# Substitutions in a nanobody against a thioredoxin domain-containing protein

The target is a thioredoxin domain-containing protein from Xanthomonadaceae.

Target sequence: MRGRWLAVIATAAAAGVLAGQWAGGHFAAPPSPDLAGMAPGGAVEGQRLPDDMTLSLRDGRPLRLAELRGRPLLINVWASWCAPCIEEMPELAAFSAEQGETGVRVIGLALDTPEAVEAFLARVPVPYPIAIEPPGPADSSVALGNARGLLPYTVLIDADGRLHKRKLGPFAPGEIAGWAHRAN

Starting nanobody, numbered sequentially along the chain: EVQLVESGGGVVQPGGSLRLSCAASGFTGIIGAMYWYRQAAGIERELIASIDRDGDTYYVDSVKGRFTISRDNSENTMYLQMNSLRAEDTGLYYCTAFILITFGDPIALQRYWGQGTLVTVSS

Predicted complex (target, then binder):
Amino acid sequence: MRGRWLAVIATAAAAGVLAGQWAGGHFAAPPSPDLAGMAPGGAVEGQRLPDDMTLSLRDGRPLRLAELRGRPLLINVWASWCAPCIEEMPELAAFSAEQGETGVRVIGLALDTPEAVEAFLARVPVPYPIAIEPPGPADSSVALGNARGLLPYTVLIDADGRLHKRKLGPFAPGEIAGWAHRAN
Amino acid sequence: EVQLVESGGGVVQPGGSLRLSCAASGFTGIIGAMYWYRQAAGIERELIASIDRDGDTYYVDSVKGRFTISRDNSENTMYLQMNSLRAEDTGLYYCTAFILITFGDPIALQRYWGQGTLVTVSS
């Protein structure tokens, strides 16, 4: 990965340390969390997510993730055109429906357009909230540790807002409940 | 190694046209959705158009009716025809694609980015 280029006026960056500039053409995700030696592309396991991390729900309402602390949070990153994402959604929906008020909270993050998501959900509704965001080098999934930009991608966030674990690629049938077990 | 290479950028006067290309290579598999992004100076990168494998398209309102996205699956190439260009269309244009990883585990789609091609609309 390389490629850096200056799309942003360097004025703000020049005032301080070099932050998050990259971009980088293939920004992969580039711009950094401010941690030396960290994997590019956001949180690592054990790290608390930023307090100001916010998703945009389908109805336009902001959802600040820090306000969801107190329960484990599962965020499933998907898209309506992504066949392996869609194949696992019925089991995610069933898992979500089985959670009580103290169980794992499920949220879907669609890296997609509002129009495609609405058309898909009209045919395949799910019982959990859906946020929508276009895919980008610094989209919210990257902040959740999805540096490679994989779909599907799932994170489990503990009740304190820390990234507990990640699943790269789809769940196998029957895997979700055991994977999302919060009391180990 | 997967590569996305944009081309077709340049300098054009307001009202002019450009055609951008994005060629994908270095993989064995299927390209899922493909996207064009634009980044103006001092602004975060924004999605402007997308096209899925079946040819279904999406455009943001600011380019709808002026820009046309298309793809040629046999050449693994996406195009953006930009007509009626305006000064605010100036920026660095990136393509991105999700490409199915067909070897090994996990089986997933992975996002790749091009380096970008510069479009300048000046009067």
């Amino acid at each position: 990965m390389r490629g850096r280029w200056l799309a942003v006026i360097a004025t703000a960056a020049a005032a301080g340390v070099l932050a998050g500039q990259w971009a980088g053409g293939h920004f992969a995700a580039p711009p950094s969390p401010d941690l030396a030696g960290m994997a590019p592309g956001g949180a690592v396991e054990g790290q608390r997510l930023p307090d100001d991390m916010t998703l945009s729900l389908r109805d336009g309402r902001p959802l600040r993730l820090a306000e969801l602390r107190g329960r484990p949070l599962l965020i499933n990153v998907w898209a309506s055109w992504c066949a392996p994402c869609i194949e696992e959604m019925p089991e995610l929906a069933a898992f979500s429906a089985e959670q009580g008020e103290t169980g794992v909270r499920v949220i879907g993050l669609a890296l997609d357009t509002p129009e495609a998501v609405e058309a898909f959900l009209a045919r395949v509704p799910v019982p959990y909230p859906i946020a929508i965001e276009p895919p980008g080098p610094a989209d919210s999934s990257v902040a959740l540790g999805n540096a490679r930009g994989l779909l599907p991608y799932t994170v489990l966030i503990d009740a304190d807002g820390r990234l507990h674990k990640r699943k790269l690629g789809p769940f196998a049938p029957g895997e979700i409940a055991g994977w999302a077990h919060r009391a180990n | 190694e997967v590569q996305l290479v944009e081309s077709g950028g340049g300098v054009v006067q307001p009202g002019g046209s450009l055609r951008l290309s994005c060629a994908a290579s270095g993989f064995t598999g299927i390209i899922g959705a493909m996207y064009w992004y634009r980044q103006a100076a001092g602004i975060e990168r924004e999605l402007i158009a997308s096209i899925d494998r079946d040819g279904d398209t999406y455009y943001v309102d600011s380019v709808k009716g002026r820009f046309t996205i298309s793809r040629d699956n046999s050449e693994n190439t996406m195009y953006l025809q930009m007509n009626s260009l305006r000064a605010e269309d100036t920026g660095l244009y990136y393509c991105t694609a999700f490409i199915l990883i067909t070897f090994g585990d996990p089986i997933a789609l992975q996002r790749y980015w091009g380096q970008g091609t510069l479009v300048t609309v000046s009067s």

All structures and effects described here come from computation, not from experiment.

1. The first candidate pairs F98Y with L109G, both in the nanobody's CDR3 loop, and is predicted to bind worse than the starting sequence. In that parent, Phe98 rests against the target's Trp81, Pro135 and Leu151, while Leu109 covers target Trp81, Cys82 and Pro84 and shares a backbone hydrogen bond with Leu151. The candidate cannot be placed reliably on the target. Glycine removes a hydrophobic side chain and tyrosine adds a hydroxyl to a nonpolar contact, so either could be responsible.

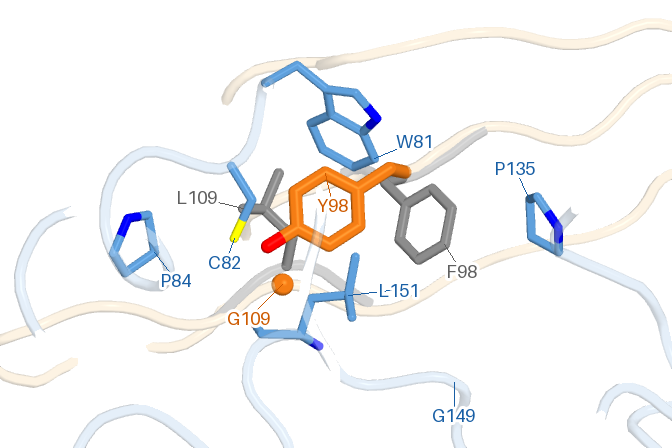
F98Y and L109G are overlaid on the parent's pose, with old side chains in gray, new ones in orange and target residues, including Trp81, Pro84 and Leu151, in blue. Dashes in these pictures mark polar contacts in a single prediction; only those that persist from model to model count as bonds in the text.

2. Combining L109F and R111E in CDR3 is computed to be unfavorable. The parent's Arg111 forms a salt bridge with target Asp139 and hydrogen bonds to the backbone at Gly136 and Gly149, whereas the candidate has no dependable binding mode. Glutamate would plausibly repel Asp139, though this pair alone cannot separate the two substitutions.

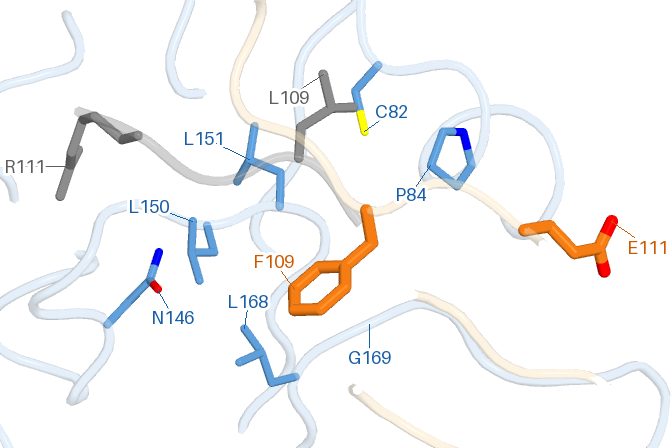
L109F and R111E are shown with target residues including Cys82, Pro84, Leu150 and Leu151.

3. F98M on its own is expected to reduce affinity. A flexible thioether replaces the ring that lies against target Trp81, Pro135 and Leu151, and the modelled complex becomes uncertain. In this parent sequence, the ring may provide support that methionine does not.

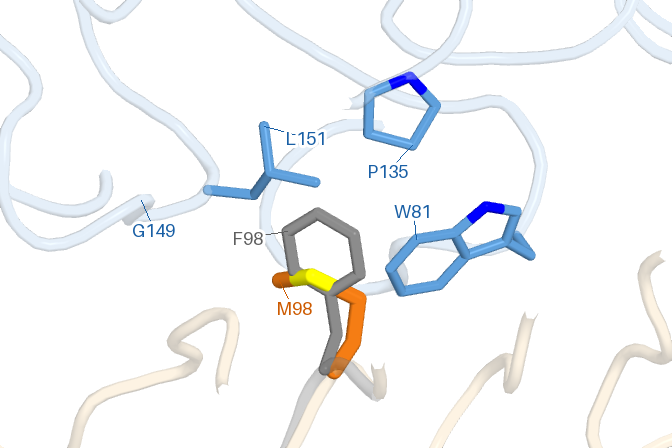
F98M is laid onto the parent's pose beside target Trp81, Pro135, Gly149 and Leu151.

4. With A33W in CDR1, the nanobody is predicted to bind worse. The methyl group of Ala33 sits directly against target Trp81, and no convincing arrangement emerges with tryptophan. There is probably too little room for an indole.

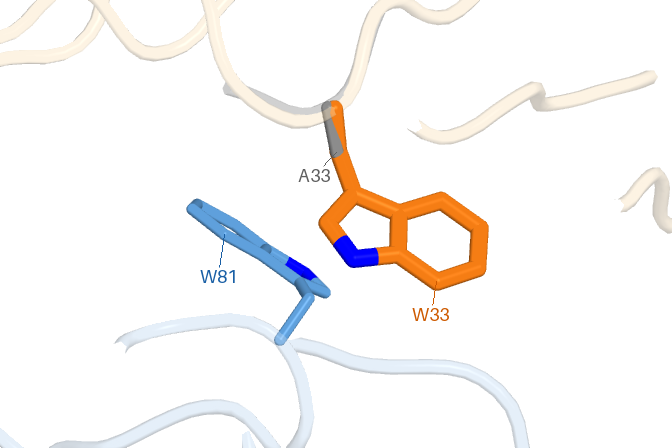
A33W is superimposed on the parent's pose next to target Trp81.

5. A33Y, at the same position, is also computed to be unfavorable. Alanine's contact with target Trp81 again gives way to an unresolved interface. Similar results from two aromatic residues suggest that bulk is the difficulty, and the starting sequence remains the parent.

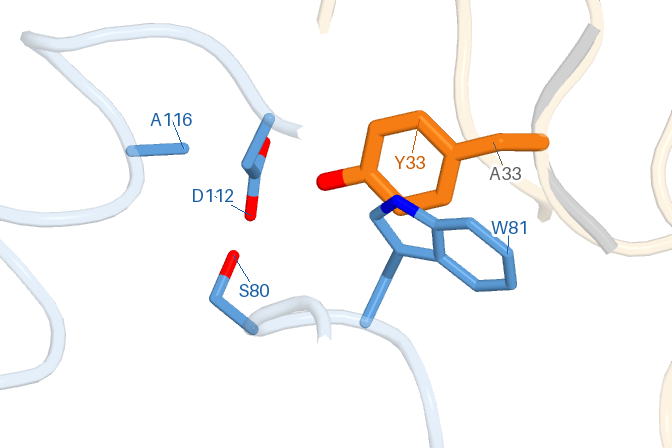
A33Y appears on the parent's pose with target Ser80, Trp81, Asp112 and Ala116.

6. L109F alone is expected to enhance affinity greatly. The nanobody shifts on the target, but Phe109 keeps leucine's contacts with target Trp81, Cys82 and Pro84, along with the backbone hydrogen bond to Leu151. A broad, flat ring probably covers this nonpolar patch more fully. The result also points to R111E as the harmful substitution in candidate 2. L109F is carried into the new parent sequence.

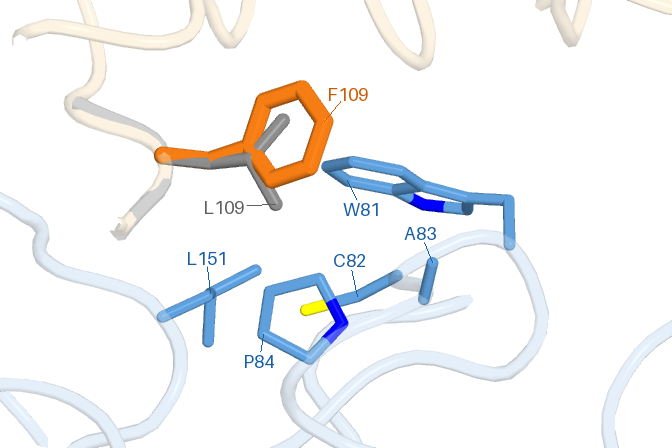
L109F is shown with the previous binder laid onto the new pose, among target Trp81, Cys82, Ala83, Pro84 and Leu151.

7. Adding G32S in CDR1 and A108V in CDR3 is computed to be strongly unfavorable. The binding geometry changes, and Ser32 presses against target Trp81, which glycine only grazes. Like the alanine before it, Val108 makes faint contact around target Leu151 and Gly169. Lost glycine flexibility or crowding by valine could matter, but the contacts do not explain so large an effect.

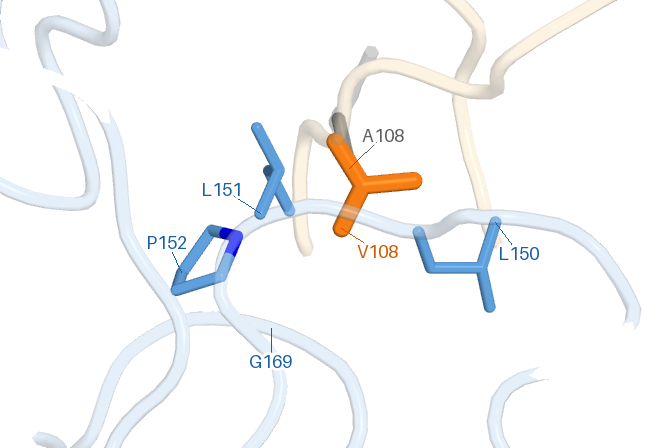
A108V is shown with the previous binder laid onto the new pose, near target Leu150, Leu151, Pro152 and Gly169.

8. The candidate carrying Y112D, at the end of CDR3, is predicted to bind much worse. Tyr112 has no consistent partner on the target, yet the aspartate version lacks a credible docked position. Direct contacts offer no explanation, although the tyrosine may help hold the loop in shape.

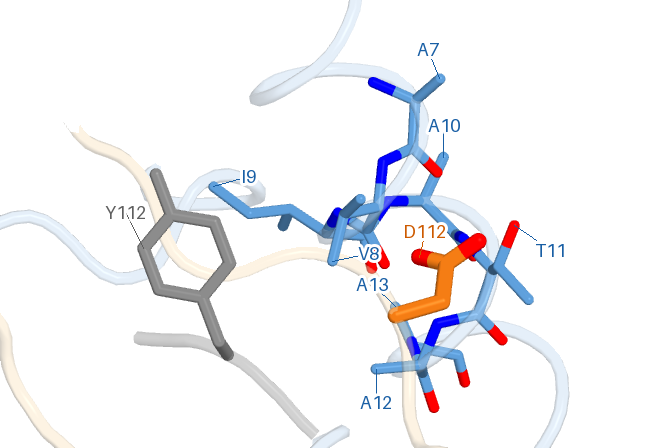
Y112D is overlaid on the parent's pose with the target segment from Ala7 to Ala13.

9. F109S is expected to reduce affinity sharply. Small, polar serine can hardly replace a ring spanning target Trp81, Cys82 and Pro84, and the complex is no longer well defined. Since serine could still offer the backbone hydrogen bond to target Leu151, the missing hydrophobic surface is the likelier cause.

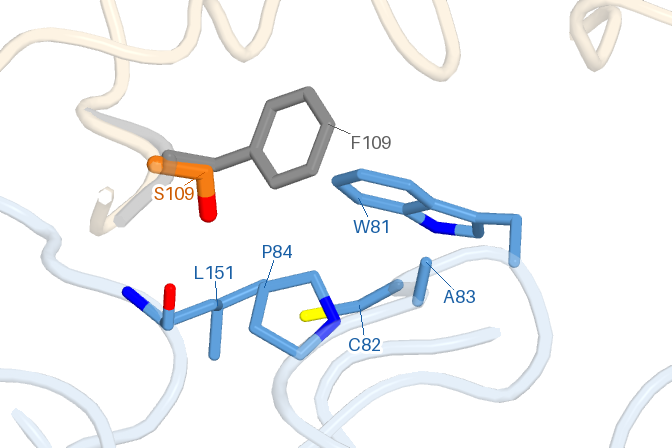
F109S is placed on the parent's pose beside target Trp81, Cys82, Ala83, Pro84 and Leu151.

10. Together, the CDR3 substitutions F98M and F103L are computed to be highly favorable. In a shifted pose, Met98 keeps contact with target Trp81 and Leu151 but leaves Pro135. Leu103 settles against target Leu168, whereas Phe103 has no lasting contact. This new aliphatic pairing is an appealing explanation, given that F98M alone is unfavorable in candidate 3. However, that candidate lacks Phe109, and F103L is not tested alone, so the credit belongs to the pair. Both join the parent sequence.

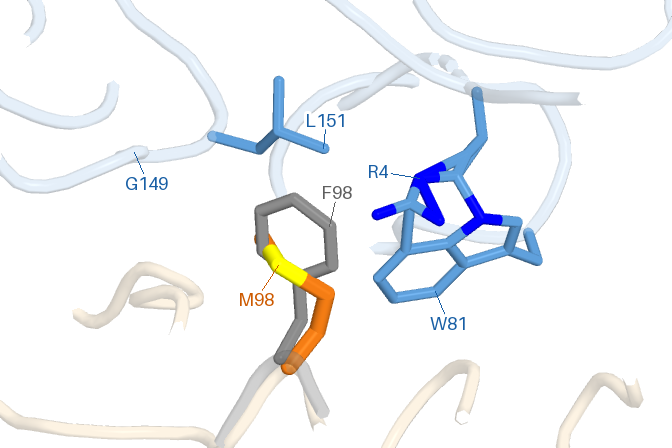
F98M is shown with the previous binder laid onto the new pose, alongside target Arg4, Trp81, Gly149 and Leu151.

11. G32Y in CDR1 yields a nanobody predicted to bind far worse. Gly32 only brushes target Trp81, and with tyrosine the interface cannot be modelled with any certainty. Both this result and candidate 7 fit the idea that the loop needs glycine's small size or backbone freedom.

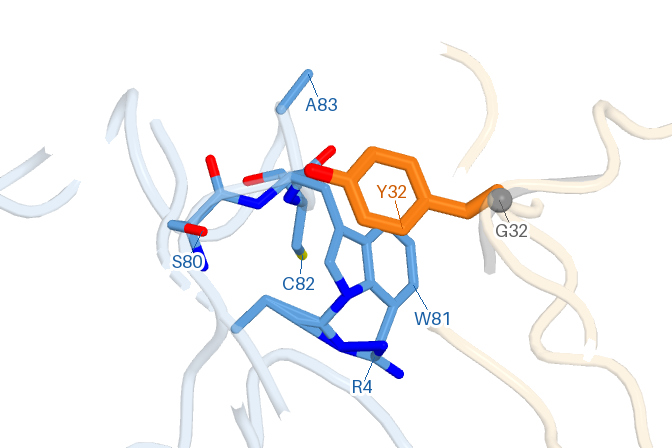
G32Y is laid onto the parent's pose near target Arg4, Ser80, Trp81, Cys82 and Ala83.

12. Y35E, also in CDR1, is expected to reduce affinity substantially. Tyr35 leans on target Pro135, which glutamate scarcely reaches. As the nanobody moves, its Tyr37 gains a hydrogen bond to the backbone of target Gly136, but its Arg111 loses both its own bond to that backbone and the salt bridge with target Asp139. Exchanging the ring for a charge thus appears to disturb neighboring interactions too.

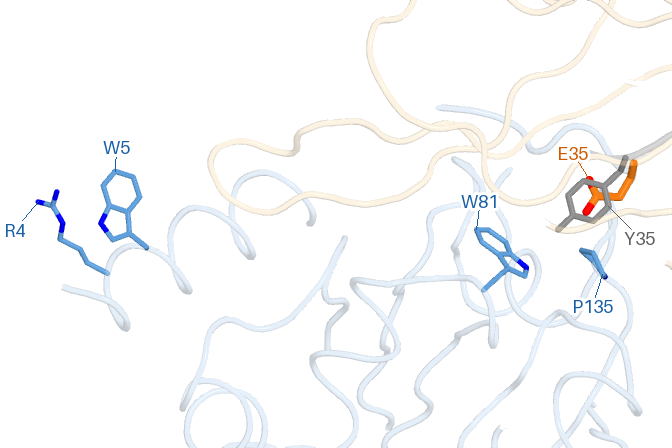
Y35E is shown with target Arg4, Trp5, Trp81 and Pro135.

13. F109W is computed to be very unfavorable. Phenylalanine fits against target Trp81, Cys82 and Pro84, while the tryptophan candidate finds no reliable placement. Read alongside leucine and serine, this suggests that the site rewards nonpolar surface only up to a certain size.

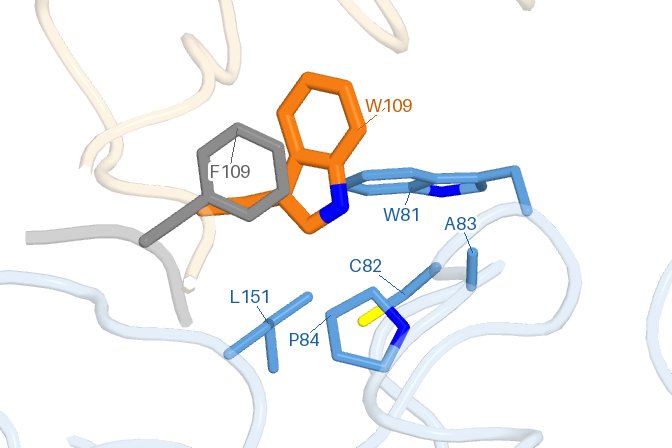
F109W is shown among target Trp81, Cys82, Ala83, Pro84 and Leu151.

14. With D52T in CDR2, the candidate is predicted to bind better. Asp52 makes only glancing contact with target Trp81, whereas Thr52 nestles against it as the pose adjusts. Threonine drops the charge and supplies a methyl group, which probably makes it a better neighbor for the indole. The parent sequence takes on D52T.

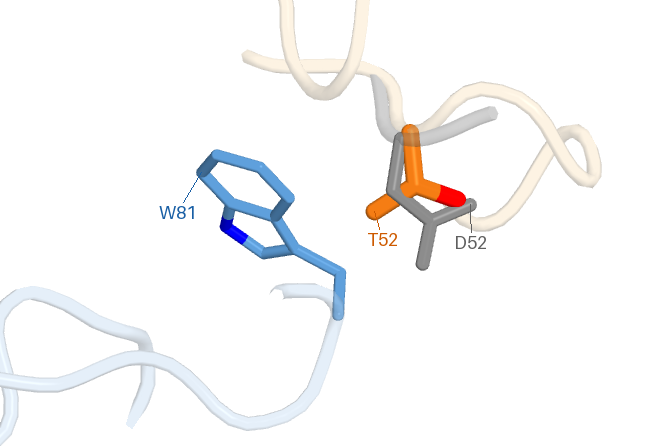
D52T is shown beside target Trp81, with the previous binder laid onto the new pose.

15. M98I is expected to reduce affinity markedly. Met98 reaches both Trp81 and Leu151 on the target, but no trustworthy complex is obtained with isoleucine. Both residues are hydrophobic, so shape is the likely issue: isoleucine branches next to the backbone and has less reach than either methionine or the original phenylalanine.

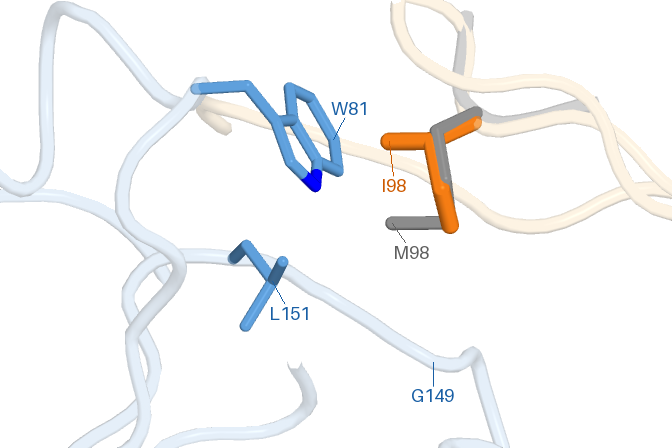
M98I is superimposed on the parent's pose with target Trp81, Gly149 and Leu151.

16. F109Y is computed to be roughly neutral. Despite a shift in pose, Tyr109 retains phenylalanine's contacts with target Trp81, Cys82 and Pro84 and the backbone hydrogen bond with Leu151. The hydroxyl seems to be tolerated without adding anything, and the parent sequence keeps Phe109.

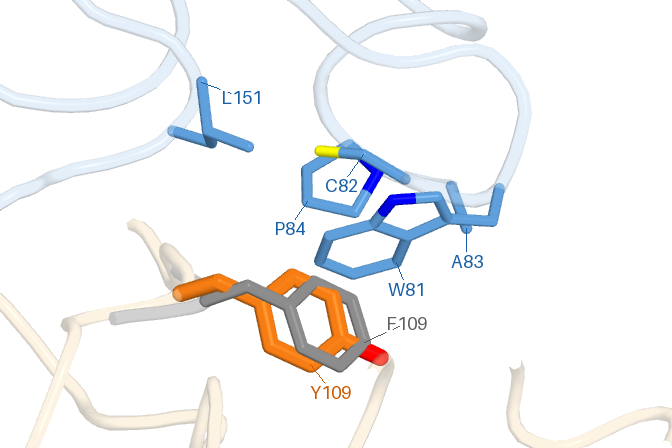
F109Y is shown with target Trp81, Cys82, Ala83, Pro84 and Leu151.

The best design of the series is candidate 14, which carries D52T, F98M, F103L and L109F. It has a confidently modelled interface and is predicted to bind far better than the starting nanobody.

Final sequence: EVQLVESGGGVVQPGGSLRLSCAASGFTGIIGAMYWYRQAAGIERELIASITRDGDTYYVDSVKGRFTISRDNSENTMYLQMNSLRAEDTGLYYCTAMILITLGDPIAFQRYWGQGTLVTVSS

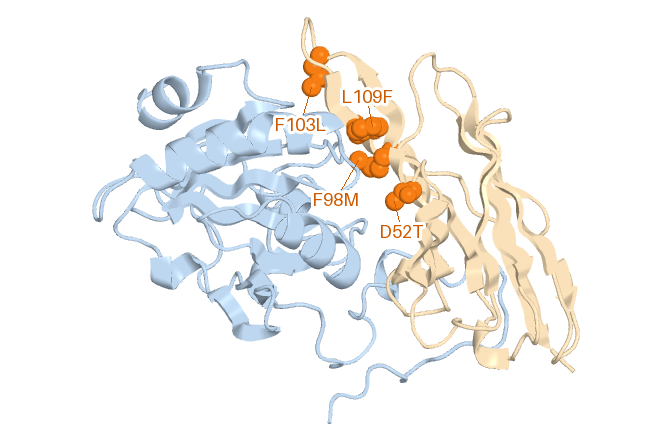
The whole final complex is shown with the target in pale blue, the nanobody in pale orange and the side chains that differ from the start as orange spheres.

The predictions favor a binder that surrounds the target's Trp81 and its nonpolar neighbors with uncharged side chains of suitable size. Binder position 109 does best with a single aromatic ring, either phenylalanine or tyrosine, with its backbone bonded to target Leu151. Alanine at 33 and threonine at 52 suit the space beside target Trp81. Methionine at 98 and leucine at 103 are favored as a pair, extending the hydrophobic contact to target Leu168.

Beside that patch, the modelled interface uses the binder's Tyr35 and Tyr37 at target Pro135, its Gln110 at target Arg148 and its positively charged Arg111 opposite target Asp139. The predictions argue against acidic residues at binder positions 35, 111 and 112, large aromatics at 32 and 33, isoleucine at 98, and anything as small as serine or as large as tryptophan at 109.